The target is an RES domain-containing protein from a Vulcanimicrobiota bacterium; the sequence used here may be a single domain of it. The binder is a minibinder of 72 residues.

Target sequence: MIRAWRLTRRTHAVPSSAAFSGRGAELNGGRWNAVGTPAAYGSASAALAALEYLVHVDPEELPADLVFAEVSFDEVDVESCTPPPGWRESGSETAVTFGEAWLHEQRSLVLAVPSAVIAFEMNYVFNPAHDRAGTLTVAENLIDFIFDDRLLPLSGRQEHPRQGP

Starting design: NLFDFRGLTYRERYDRFLFLKGIFRRLMRFLRFLKRNPEYLKNPEIAKRAEEAEKISEKIDYVINGGGFNLI

Folding the sequences together gives this model.
């Protein structure tokens, strides 16, 4: 069993399975899917999930209700990919084209993709339309999370004292 | 329609995401100002703008925090 994590707002993870429905990426698109195609995303570690969120956050508008959602799945359902050249480049459609083919062909439930943030670490794309999608197990309990102030520019910092170290 | 991403390239979706973040920041500053200064809500025009700002900010929040950009 493999675990993956997503950092999101609690209001978008009630019930916890909503964090992996693929609806947000269906509406807005993602790196590996086009608008209109459901796809859910998770990271191989909670630390990577937090970094993936942090690179795009506006520190002034940091939500106070961030939570980790956890999904579990069988390693036999995971397809590894050799990413196409240019998948990481700003403005490239290469990752979207690759992911769309994988999603529409439904050849596997989970695709292991490199992280654009830390390229030797993995993110996972989940296909909600795959006939094995019901085997994904989303933990009912969400884990509250607050970014350490040292990770944030001054404008986004909380006014509460830190407890160390 | 700022919330319709159909037909946009990856770069265009990312630029739209950044544009919506700017709008969100301004709307949230306005709503926080009214929370700190609630007497302004006695003005019906301001109260109406606050309601509109809340509705728009909820839609933007879903794009920023609930959509697929968490793993860009």
């Amino acid at each position: 069993m493999i675990r993956a994590w997503r950092l999101t707002r609690r209001t978008h993870a009630v019930p916890s399975s909503a964090a992996f429905s693929g609806r947000g990426a269906e509406l807005n698109g993602g790196r590996w899917n086009a608008v209109g195609t459901p796809a859910a995303y998770g990271s191989a570690s909670a630390a990577l999930a937090a970094l993936e969120y942090l690179v795009h956050v506006d520190p002034e508008e940091l939500p106070a209700d961030l939570v980790f959602a956890e999904v579990s799945f069988d390693e036999v359902d995971v397809e590894s990919c050799t990413p196409p050249p240019g998948w990481r480049e700003s403005g490239s459609e290469t990752a979207v084209t690759f992911g769309e083919a994988w999603l529409h062909e439904q050849r596997s439930l989970v695709l292991a993709v490199p992280s654009a943030v830390i390229a030797f670490e993995m993110n996972y794309v989940f296909n909600p339309a795959h006939d094995r999608a019901g085997t994904l197990t989303v933990a009912e309990n969400l884990i509250d999370f607050i970014f350490d102030d040292r990770l944030l520019p001054l404008s986004g910092r909380q006014e509460h004292p830190r407890q160390g170290p | 329609n700022l919330f319709d991403f159909r037909g946009l390239t990856y770069r265009e979706r990312y630029d739209r995401f950044l544009f919506l973040k700017g709008i969100f920041r301004r709307l949230m500053r306005f709503l926080r100002f009214l929370k700190r200064n609630p007497e302004y809500l006695k003005n019906p025009e301001i109260a109406k703008r606050a309601e509109e700002a809340e509705k728009i900010s909820e839609k933007i929040d879903y794009v920023i925090n609930g959509g697929g950009f968490n793993l860009i």

The starting design sits on the target mainly through its first and third helices. Along the first helix, Tyr10 packs on the target's Gly30, Arg31 and Val96, and the side chain of Arg13 hydrogen-bonds to the backbone of Asn28 and Gly30. Further along, Phe17 packs on His56, and three arginines (Arg25, Arg29 and Arg32) form salt bridges within the acidic stretch Asp58, Glu60 and Glu61. On the third helix, Asp61 pairs with the target's Arg9, Tyr62 packs on His12 and Gly24, and Asn65 reaches Arg9, Tyr53 and Pro63. Phe5, in the loop before the first helix, packs on Asn28.

The binding effects described below are plausible, but they and the structures behind them are computed predictions, not measurements. Each candidate is compared with the current lead, which changes only when a candidate is favored over it. Mutations arrive in groups, so an outcome belongs to the group unless stated otherwise.

### Candidate 1

Four mutations are made to the starting design: glutamate in place of Arg13, glutamate in place of Lys21, aspartate in place of Arg25 and alanine in place of Val63. Arg13 and Lys21 both hydrogen-bond through their side chains to target backbone, at Asn28 and Gly30 and at His56 respectively. Arg25 forms salt bridges with Asp58 and Glu60, while Val63 only grazes Asn28.

The group is strongly disfavored by the calculation, and the starting design remains the current lead. The model settles on no reliable placement, so there are no new contacts to read. A likely factor is charge: aspartate at position 25 would face target acids that the arginine pairs with.

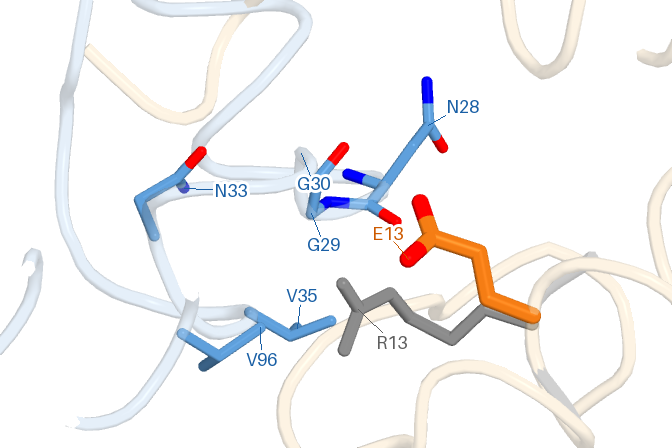
Close-up of glutamate in place of Arg13, laid onto the earlier design's pose, with the old side chain gray, the new one orange and target residues including Asn28, Gly29, Gly30 and Val35 blue. Here and below, any dashes link polar atoms that lie close in one sampled model; the text follows the consensus of the predictions, so the two can differ.

### Candidate 2

Isoleucine in place of Phe5 is combined with proline in place of Arg29. Phe5 packs on the target's Asn28 from the loop; Arg29, on the first helix, forms a salt bridge with Glu60.

The calculation strongly disfavors this pair, and the current lead is kept. Again the predicted complex is too uncertain to yield contacts. Proline carries no charge, so the loss of the partner for Glu60 probably contributes, though the share due to isoleucine is unknown.

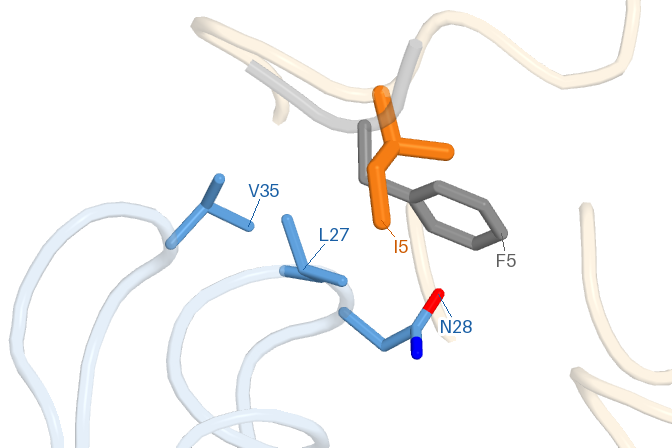
Close-up of isoleucine in place of Phe5, with the target's Leu27, Asn28 and Val35.

### Candidate 3

The mutations are methionine in place of Tyr10, glutamine in place of Tyr62, leucine in place of Phe69 and methionine in place of Leu71. Tyr10 packs on Gly30, Arg31 and Val96 and hydrogen-bonds to Arg31, and its backbone bonds to Glu93. Tyr62 packs on His12 and Gly24. Phe69 and Leu71, near the end of the third helix, make only marginal contact.

This candidate is disfavored by a wide margin, leaving the current lead unchanged. No dependable pose emerges. Two aromatic side chains are lost from the interface at once, which may matter, but the four mutations cannot be separated.

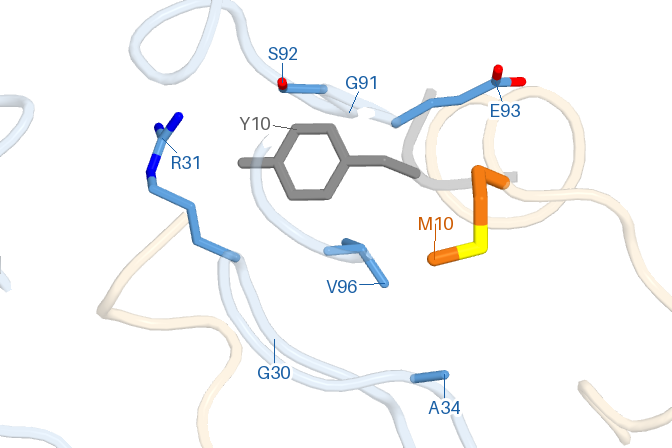
Close-up of methionine in place of Tyr10, with target residues including Gly30, Arg31, Glu93 and Val96.

### Candidate 4

Alanine in place of Tyr10 is paired with glutamine in place of Phe69. The tyrosine has the contacts described above, and the phenylalanine barely meets Asn28 and Gly29.

The pair is favored by the calculation and becomes the current lead. Ala10 now packs on Gly91 and Glu93 and keeps the backbone hydrogen bond to Glu93, while Gln69 packs on Tyr53. Tyr14 gains packing on Ser90, and Arg11 loses its packing on Gly91. The small alanine gives up the contacts with Arg31 and Val96, so the gain may owe more to Gln69, but no variant tests either mutation alone.

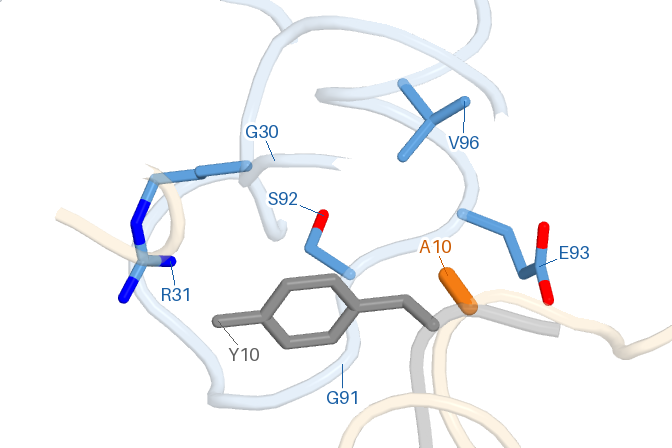
Close-up of alanine in place of Tyr10, with target residues including Arg31, Gly91, Glu93 and Val96.

### Candidate 5

Leucine replaces Phe5, which in the current lead packs on Asn28 and Val35, and tryptophan replaces Phe33, a first-helix residue with no steady target contact.

The calculation neither favors nor disfavors the result, and the current lead stays. Leu5 still packs on Asn28 but no longer on Val35. Trp33 packs on Arg162, Gly164 and Pro165 near the target's C-terminus, while Arg25 loses its salt bridge with Glu60. The large aromatic surface gained at position 33 is perhaps offset by that lost charge pair.

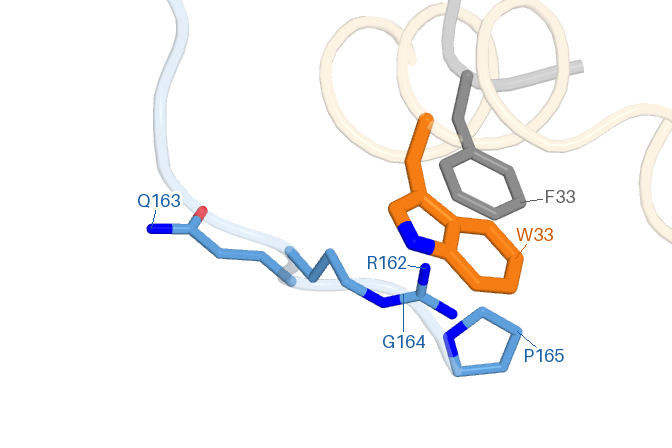
Close-up of tryptophan in place of Phe33, with the target's Arg162, Gln163, Gly164 and Pro165.

### Candidate 6

Serine in place of Arg11 is joined by tyrosine in place of Val63. The Arg11 side chain hydrogen-bonds to the backbone of Ser90; Val63 packs on Asn28.

The combination is plainly disfavored, and the current lead holds. Ser11 keeps only a hydrogen bond from its own backbone to Glu93. Tyr63 packs on Asn28, just as valine does, so its extra size brings no new partner. Thr9 gains a hydrogen bond to Glu93, and Asn65 loses its packing on Arg9. Serine is probably too short to replace the arginine's reach to Ser90.

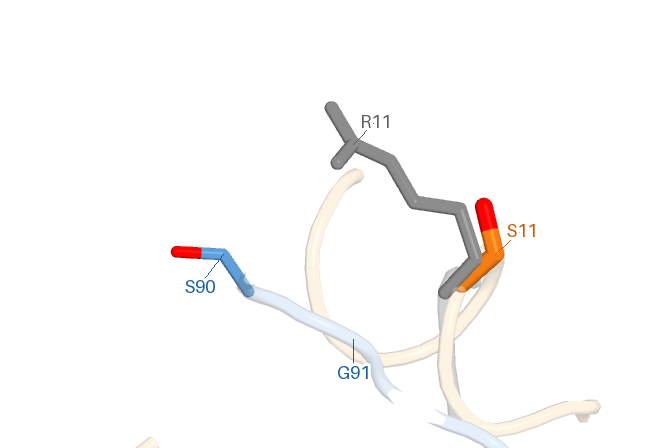
Close-up of serine in place of Arg11, with the target's Ser90 and Gly91.

### Candidate 7

Here tyrosine replaces Ala10, arginine replaces Met28, aspartate replaces Asn65 and proline replaces Gln69. Ala10 packs on Gly91 and Glu93, Met28 on Glu61, and Gln69 on Tyr53. Asn65 packs on Arg9 and Pro63 and hydrogen-bonds to Tyr53.

The group is disfavored by the calculation, so the current lead is retained. Yet many contacts look richer. Tyr10 regains Arg31 and Val96, Arg28 forms a salt bridge with Glu61, Lys21 forms one with Asp58, and Asp65 hydrogen-bonds to Thr8, His12 and Tyr53. Pro69 packs on Glu52 instead of Tyr53, and Tyr14 leaves Ser90. These contacts do not explain the outcome.

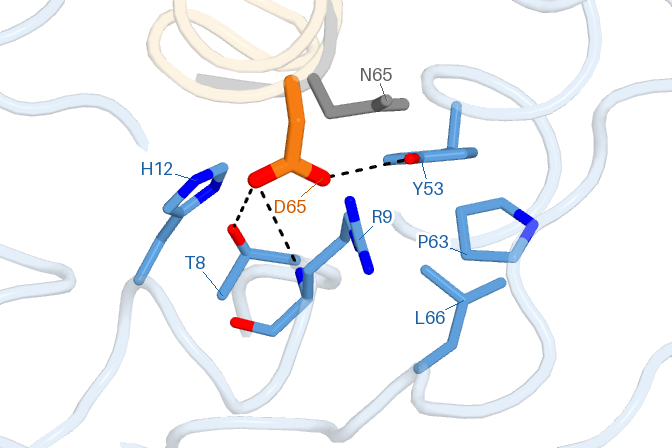
Close-up of aspartate in place of Asn65, with target residues including Thr8, Arg9, His12 and Tyr53.

### Candidate 8

Tyrosine in place of Phe17 accompanies isoleucine in place of Val63. Phe17 packs on His56 from the middle of the first helix, and Val63 packs on Asn28.

The calculation is indifferent to the pair, and the current lead does not change. Tyr17 meets His56 only lightly, while Ile63 still packs on Asn28. Both replacements stay close to the originals in size and character, which fits the small effect.

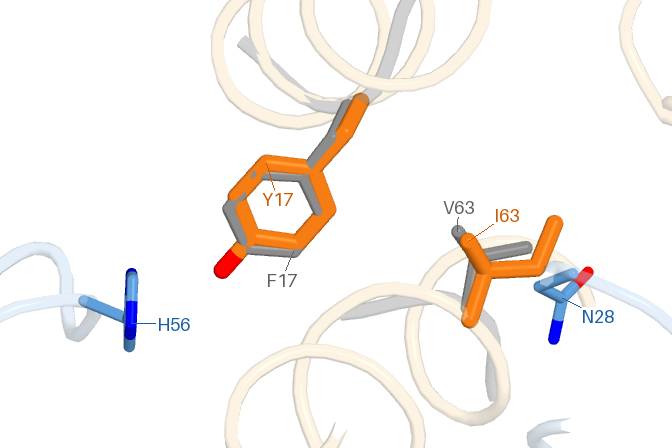
Close-up of isoleucine in place of Val63 and tyrosine in place of Phe17, with the target's Asn28 and His56.

### Candidate 9

Arginine in place of Lys21 is tried with aspartate in place of Asn65. Lys21 hydrogen-bonds to the backbone of His56. Asn65 packs on Arg9 and Pro63 and hydrogen-bonds to Tyr53.

This pair is favored, and it becomes the current lead. Arg21 keeps the bond to the His56 backbone. Asp65 hydrogen-bonds to Thr8, His12, Tyr53 and the backbone of Arg9, and Gly68 gains a backbone hydrogen bond to His56. The negative charge of aspartate probably suits a pocket containing Arg9, though the arginine's share is not isolated.

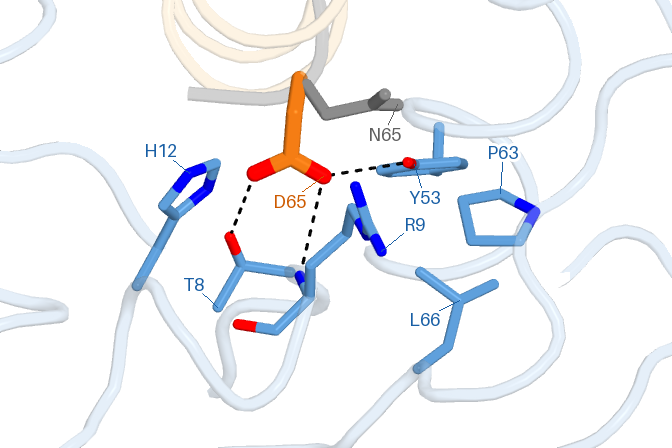
Close-up of aspartate in place of Asn65, with target residues including Thr8, Arg9, His12 and Tyr53.

### Candidate 10

Four mutations are combined: tyrosine in place of Ala10, serine in place of Arg13, lysine in place of Arg36 and valine in place of Gly66. Ala10 packs on Gly91 and Glu93. Arg13 packs on Gly29 and bonds to the backbone of Gly30 and Asn33. Arg36 has no steady contact, and Gly66 just brushes Arg6.

The calculation favors the group, which is carried forward as the current lead. Tyr10 again packs on Gly30, Arg31 and Val96 and hydrogen-bonds to Arg31. Ser13 bonds to the backbone of Asn28, Lys36 stays clear of the target, and Val66 packs on His12 while its backbone bonds to Arg6. Arg11 regains Gly91, although Tyr14 loses Ser90 and Tyr62 loses Leu27. Valine offers a hydrophobic side chain where glycine has none, a plausible part of the gain.

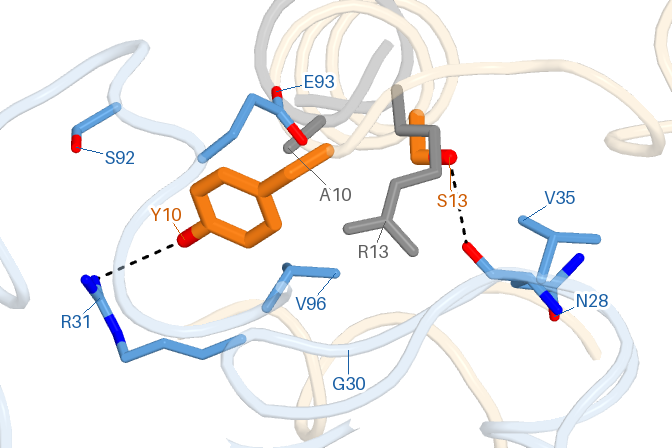
Close-up of tyrosine in place of Ala10 and serine in place of Arg13, with target residues including Asn28, Gly30, Arg31 and Val96.

### Candidate 11

The mutations are aspartate in place of Phe17, phenylalanine in place of Asp65, arginine in place of Asn70 and phenylalanine in place of Leu71. Phe17 packs on His56, and Asp65 holds its network around Thr8, Arg9, His12 and Tyr53. Asn70 hydrogen-bonds to Arg6 and packs on Ala25 and Tyr41, while Leu71 packs on Gly29 and Gly30.

The group is strongly disfavored, and the current lead stands. The model gives no trustworthy interface. Phenylalanine cannot supply the charge or hydrogen bonds of Asp65, a likely contributor among several.

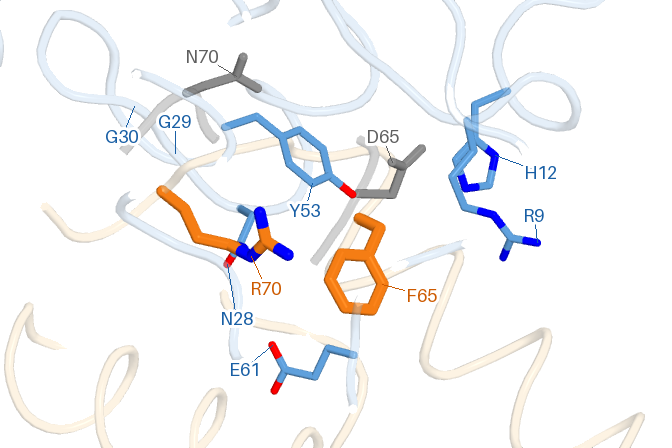
Close-up of phenylalanine in place of Asp65 and arginine in place of Asn70, with target residues including Arg9, His12, Gly30 and Tyr53.

### Candidate 12

Tyrosine in place of Phe33 and alanine in place of Ser57 both fall at positions without steady target contact, on the first and third helices.

The calculation shows no preference, and the current lead remains. Tyr33 still finds no lasting partner, and Ala57 only skims Pro165. With so little contact before or after, a small effect is unsurprising.

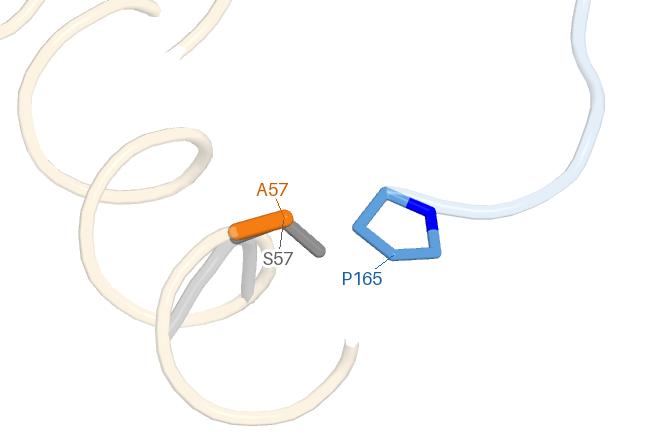
Close-up of alanine in place of Ser57, with the target's Pro165.

### Candidate 13

Aspartate in place of Gly22 is combined with alanine in place of Ser57. Neither original residue has a steady contact with the target.

Once more the pair is neither favored nor disfavored, and the current lead is unchanged. Both new side chains also remain without steady contact, consistent with positions outside the working interface.

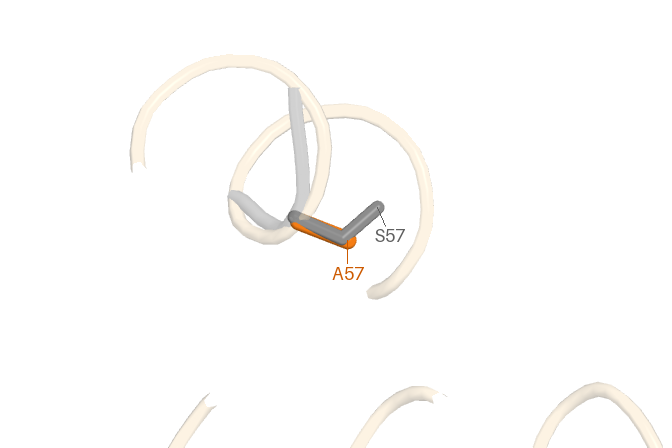
Close-up of alanine in place of Ser57, where no target residue is close enough to be drawn.

### Candidate 14

Lysine replaces Ser13, whose side chain hydrogen-bonds to the backbone of Asn28, and proline replaces Asp65, with its bonds to Thr8, Arg9, His12 and Tyr53.

The calculation strongly disfavors the pair, and the current lead is kept. The binder is placed differently on the target: Lys13 has no steady contact, and Pro65 merely touches Asn28. Proline lacks the charged, polar side chain of aspartate, so losing that network is a reasonable suspect.

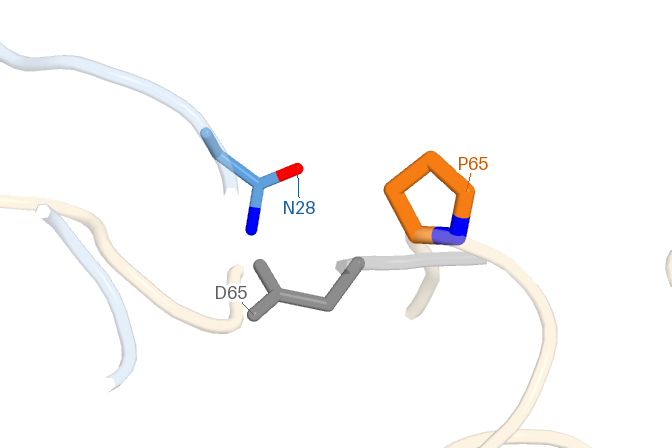
Close-up of proline in place of Asp65, with the old binder laid onto the new pose and the target's Asn28 shown.

### Candidate 15

Tryptophan in place of Tyr10 is paired with histidine in place of Phe17. Tyr10 packs on Gly30, Arg31 and Val96 and hydrogen-bonds to Arg31; Phe17 packs on His56.

This pair is disfavored by a large margin, and the current lead survives. No confident arrangement is predicted. Tryptophan is bulkier than tyrosine and histidine more polar than phenylalanine, so either might disturb the fit.

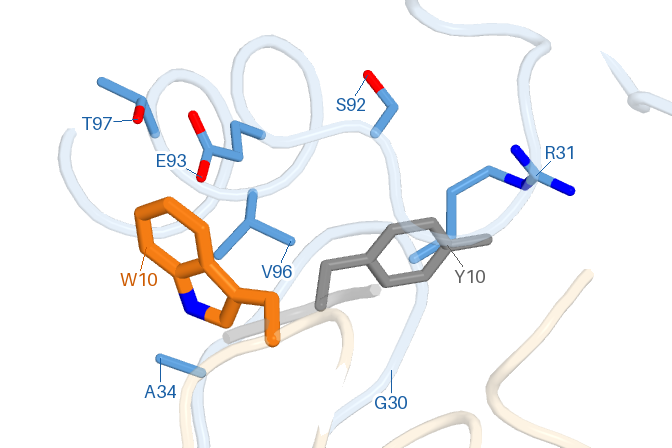
Close-up of tryptophan in place of Tyr10, with target residues including Gly30, Arg31, Glu93 and Val96.

### Candidate 16

Four mutations appear together: arginine in place of Phe5, isoleucine in place of Phe17, asparagine in place of Gly68 and valine in place of Leu71. Phe5 packs on Asn28 and Val35, Phe17 on His56, and Leu71 on Gly29 and Gly30. Gly68 barely meets His56.

The calculation strongly disfavors them, and the current lead is retained. The predicted placement is unreliable. Three hydrophobic contacts are altered at once, and the charged arginine is a poor match for the packing of Phe5 on Val35, which may contribute.

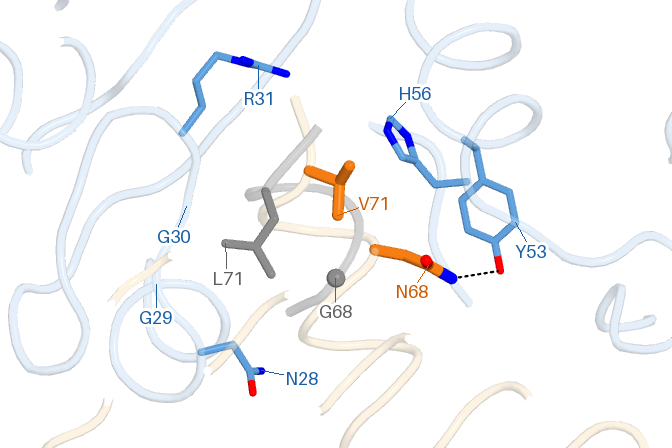
Close-up of valine in place of Leu71 and asparagine in place of Gly68, with target residues including Gly29, Gly30, Arg31 and His56.

### Candidate 17

Threonine in place of Ser13 is combined with leucine in place of Tyr62. Ser13 hydrogen-bonds to the backbone of Asn28, and Tyr62 packs on His12.

The pair is plainly disfavored, and the current lead stays in place. Thr13 touches Asn28 and Val35 only lightly, without the hydrogen bond. Leu62 still packs on His12, and Val66 gains packing on Gly24. The lost bond at position 13 may matter, as may the lost aromatic ring at position 62.

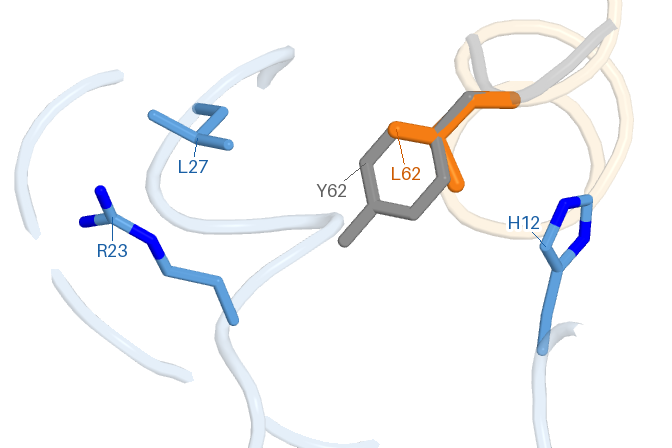
Close-up of leucine in place of Tyr62, with the target's His12, Arg23 and Leu27.

### The final design and what the target wants

The best design overall is the one reached at Candidate 10. It differs from the start by Ser13, Arg21, Lys36, Asp65, Val66 and Gln69, and the calculation strongly favors it over the start.

Final design: NLFDFRGLTYRESYDRFLFLRGIFRRLMRFLRFLKKNPEYLKNPEIAKRAEEAEKISEKIDYVIDVGGQNLI

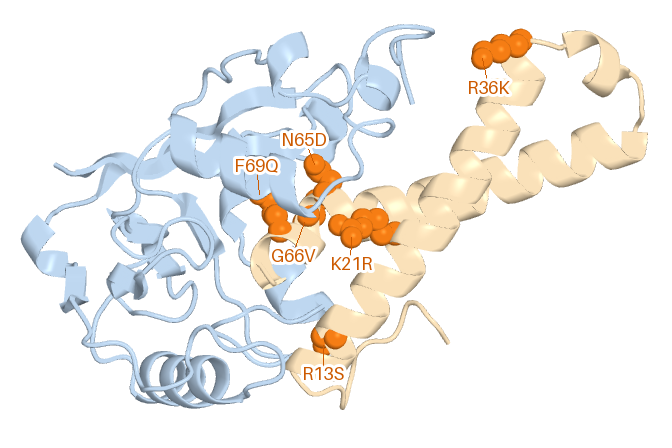
The whole final complex, with the target pale blue, the binder pale orange and the side chains that differ from the start shown as orange spheres.

For this target, the predictions favor a binder whose first helix presents basic side chains to Asp58, Glu60 and Glu61. Arg25, Arg29 and Arg32 do this in the final design, and the groups that replace Arg25 with aspartate or Arg29 with proline fare badly. Near His56, position 17 is best kept aromatic and largely hydrophobic: tyrosine is tolerated, whereas aspartate, histidine and isoleucine appear only in strongly disfavored groups.

Around Arg9, His12 and Tyr53, the predictions favor a small acidic side chain at position 65. Aspartate is in the final design, although it also occurs in one disfavored group; phenylalanine and proline occur only in strongly disfavored ones. Beside it, Val66 adds hydrophobic contact with His12. At position 69, glutamine reaches Tyr53 and belongs to a favored pair, while leucine and proline come in disfavored groups.

Position 13 appears to want a small polar side chain that can bond to the Asn28 backbone, with serine the favored example. Position 10 is less settled: alanine and tyrosine each appear in favored groups, while methionine and tryptophan do not. Leu71, against Gly29 and Gly30, is best left alone, since every group that changes it is strongly disfavored. Positions 22, 33 and 57 offer little leverage in the changes tried. What to avoid, above all, is acid facing the target's acidic stretch, and the loss of the polar, charged side chain near Arg9.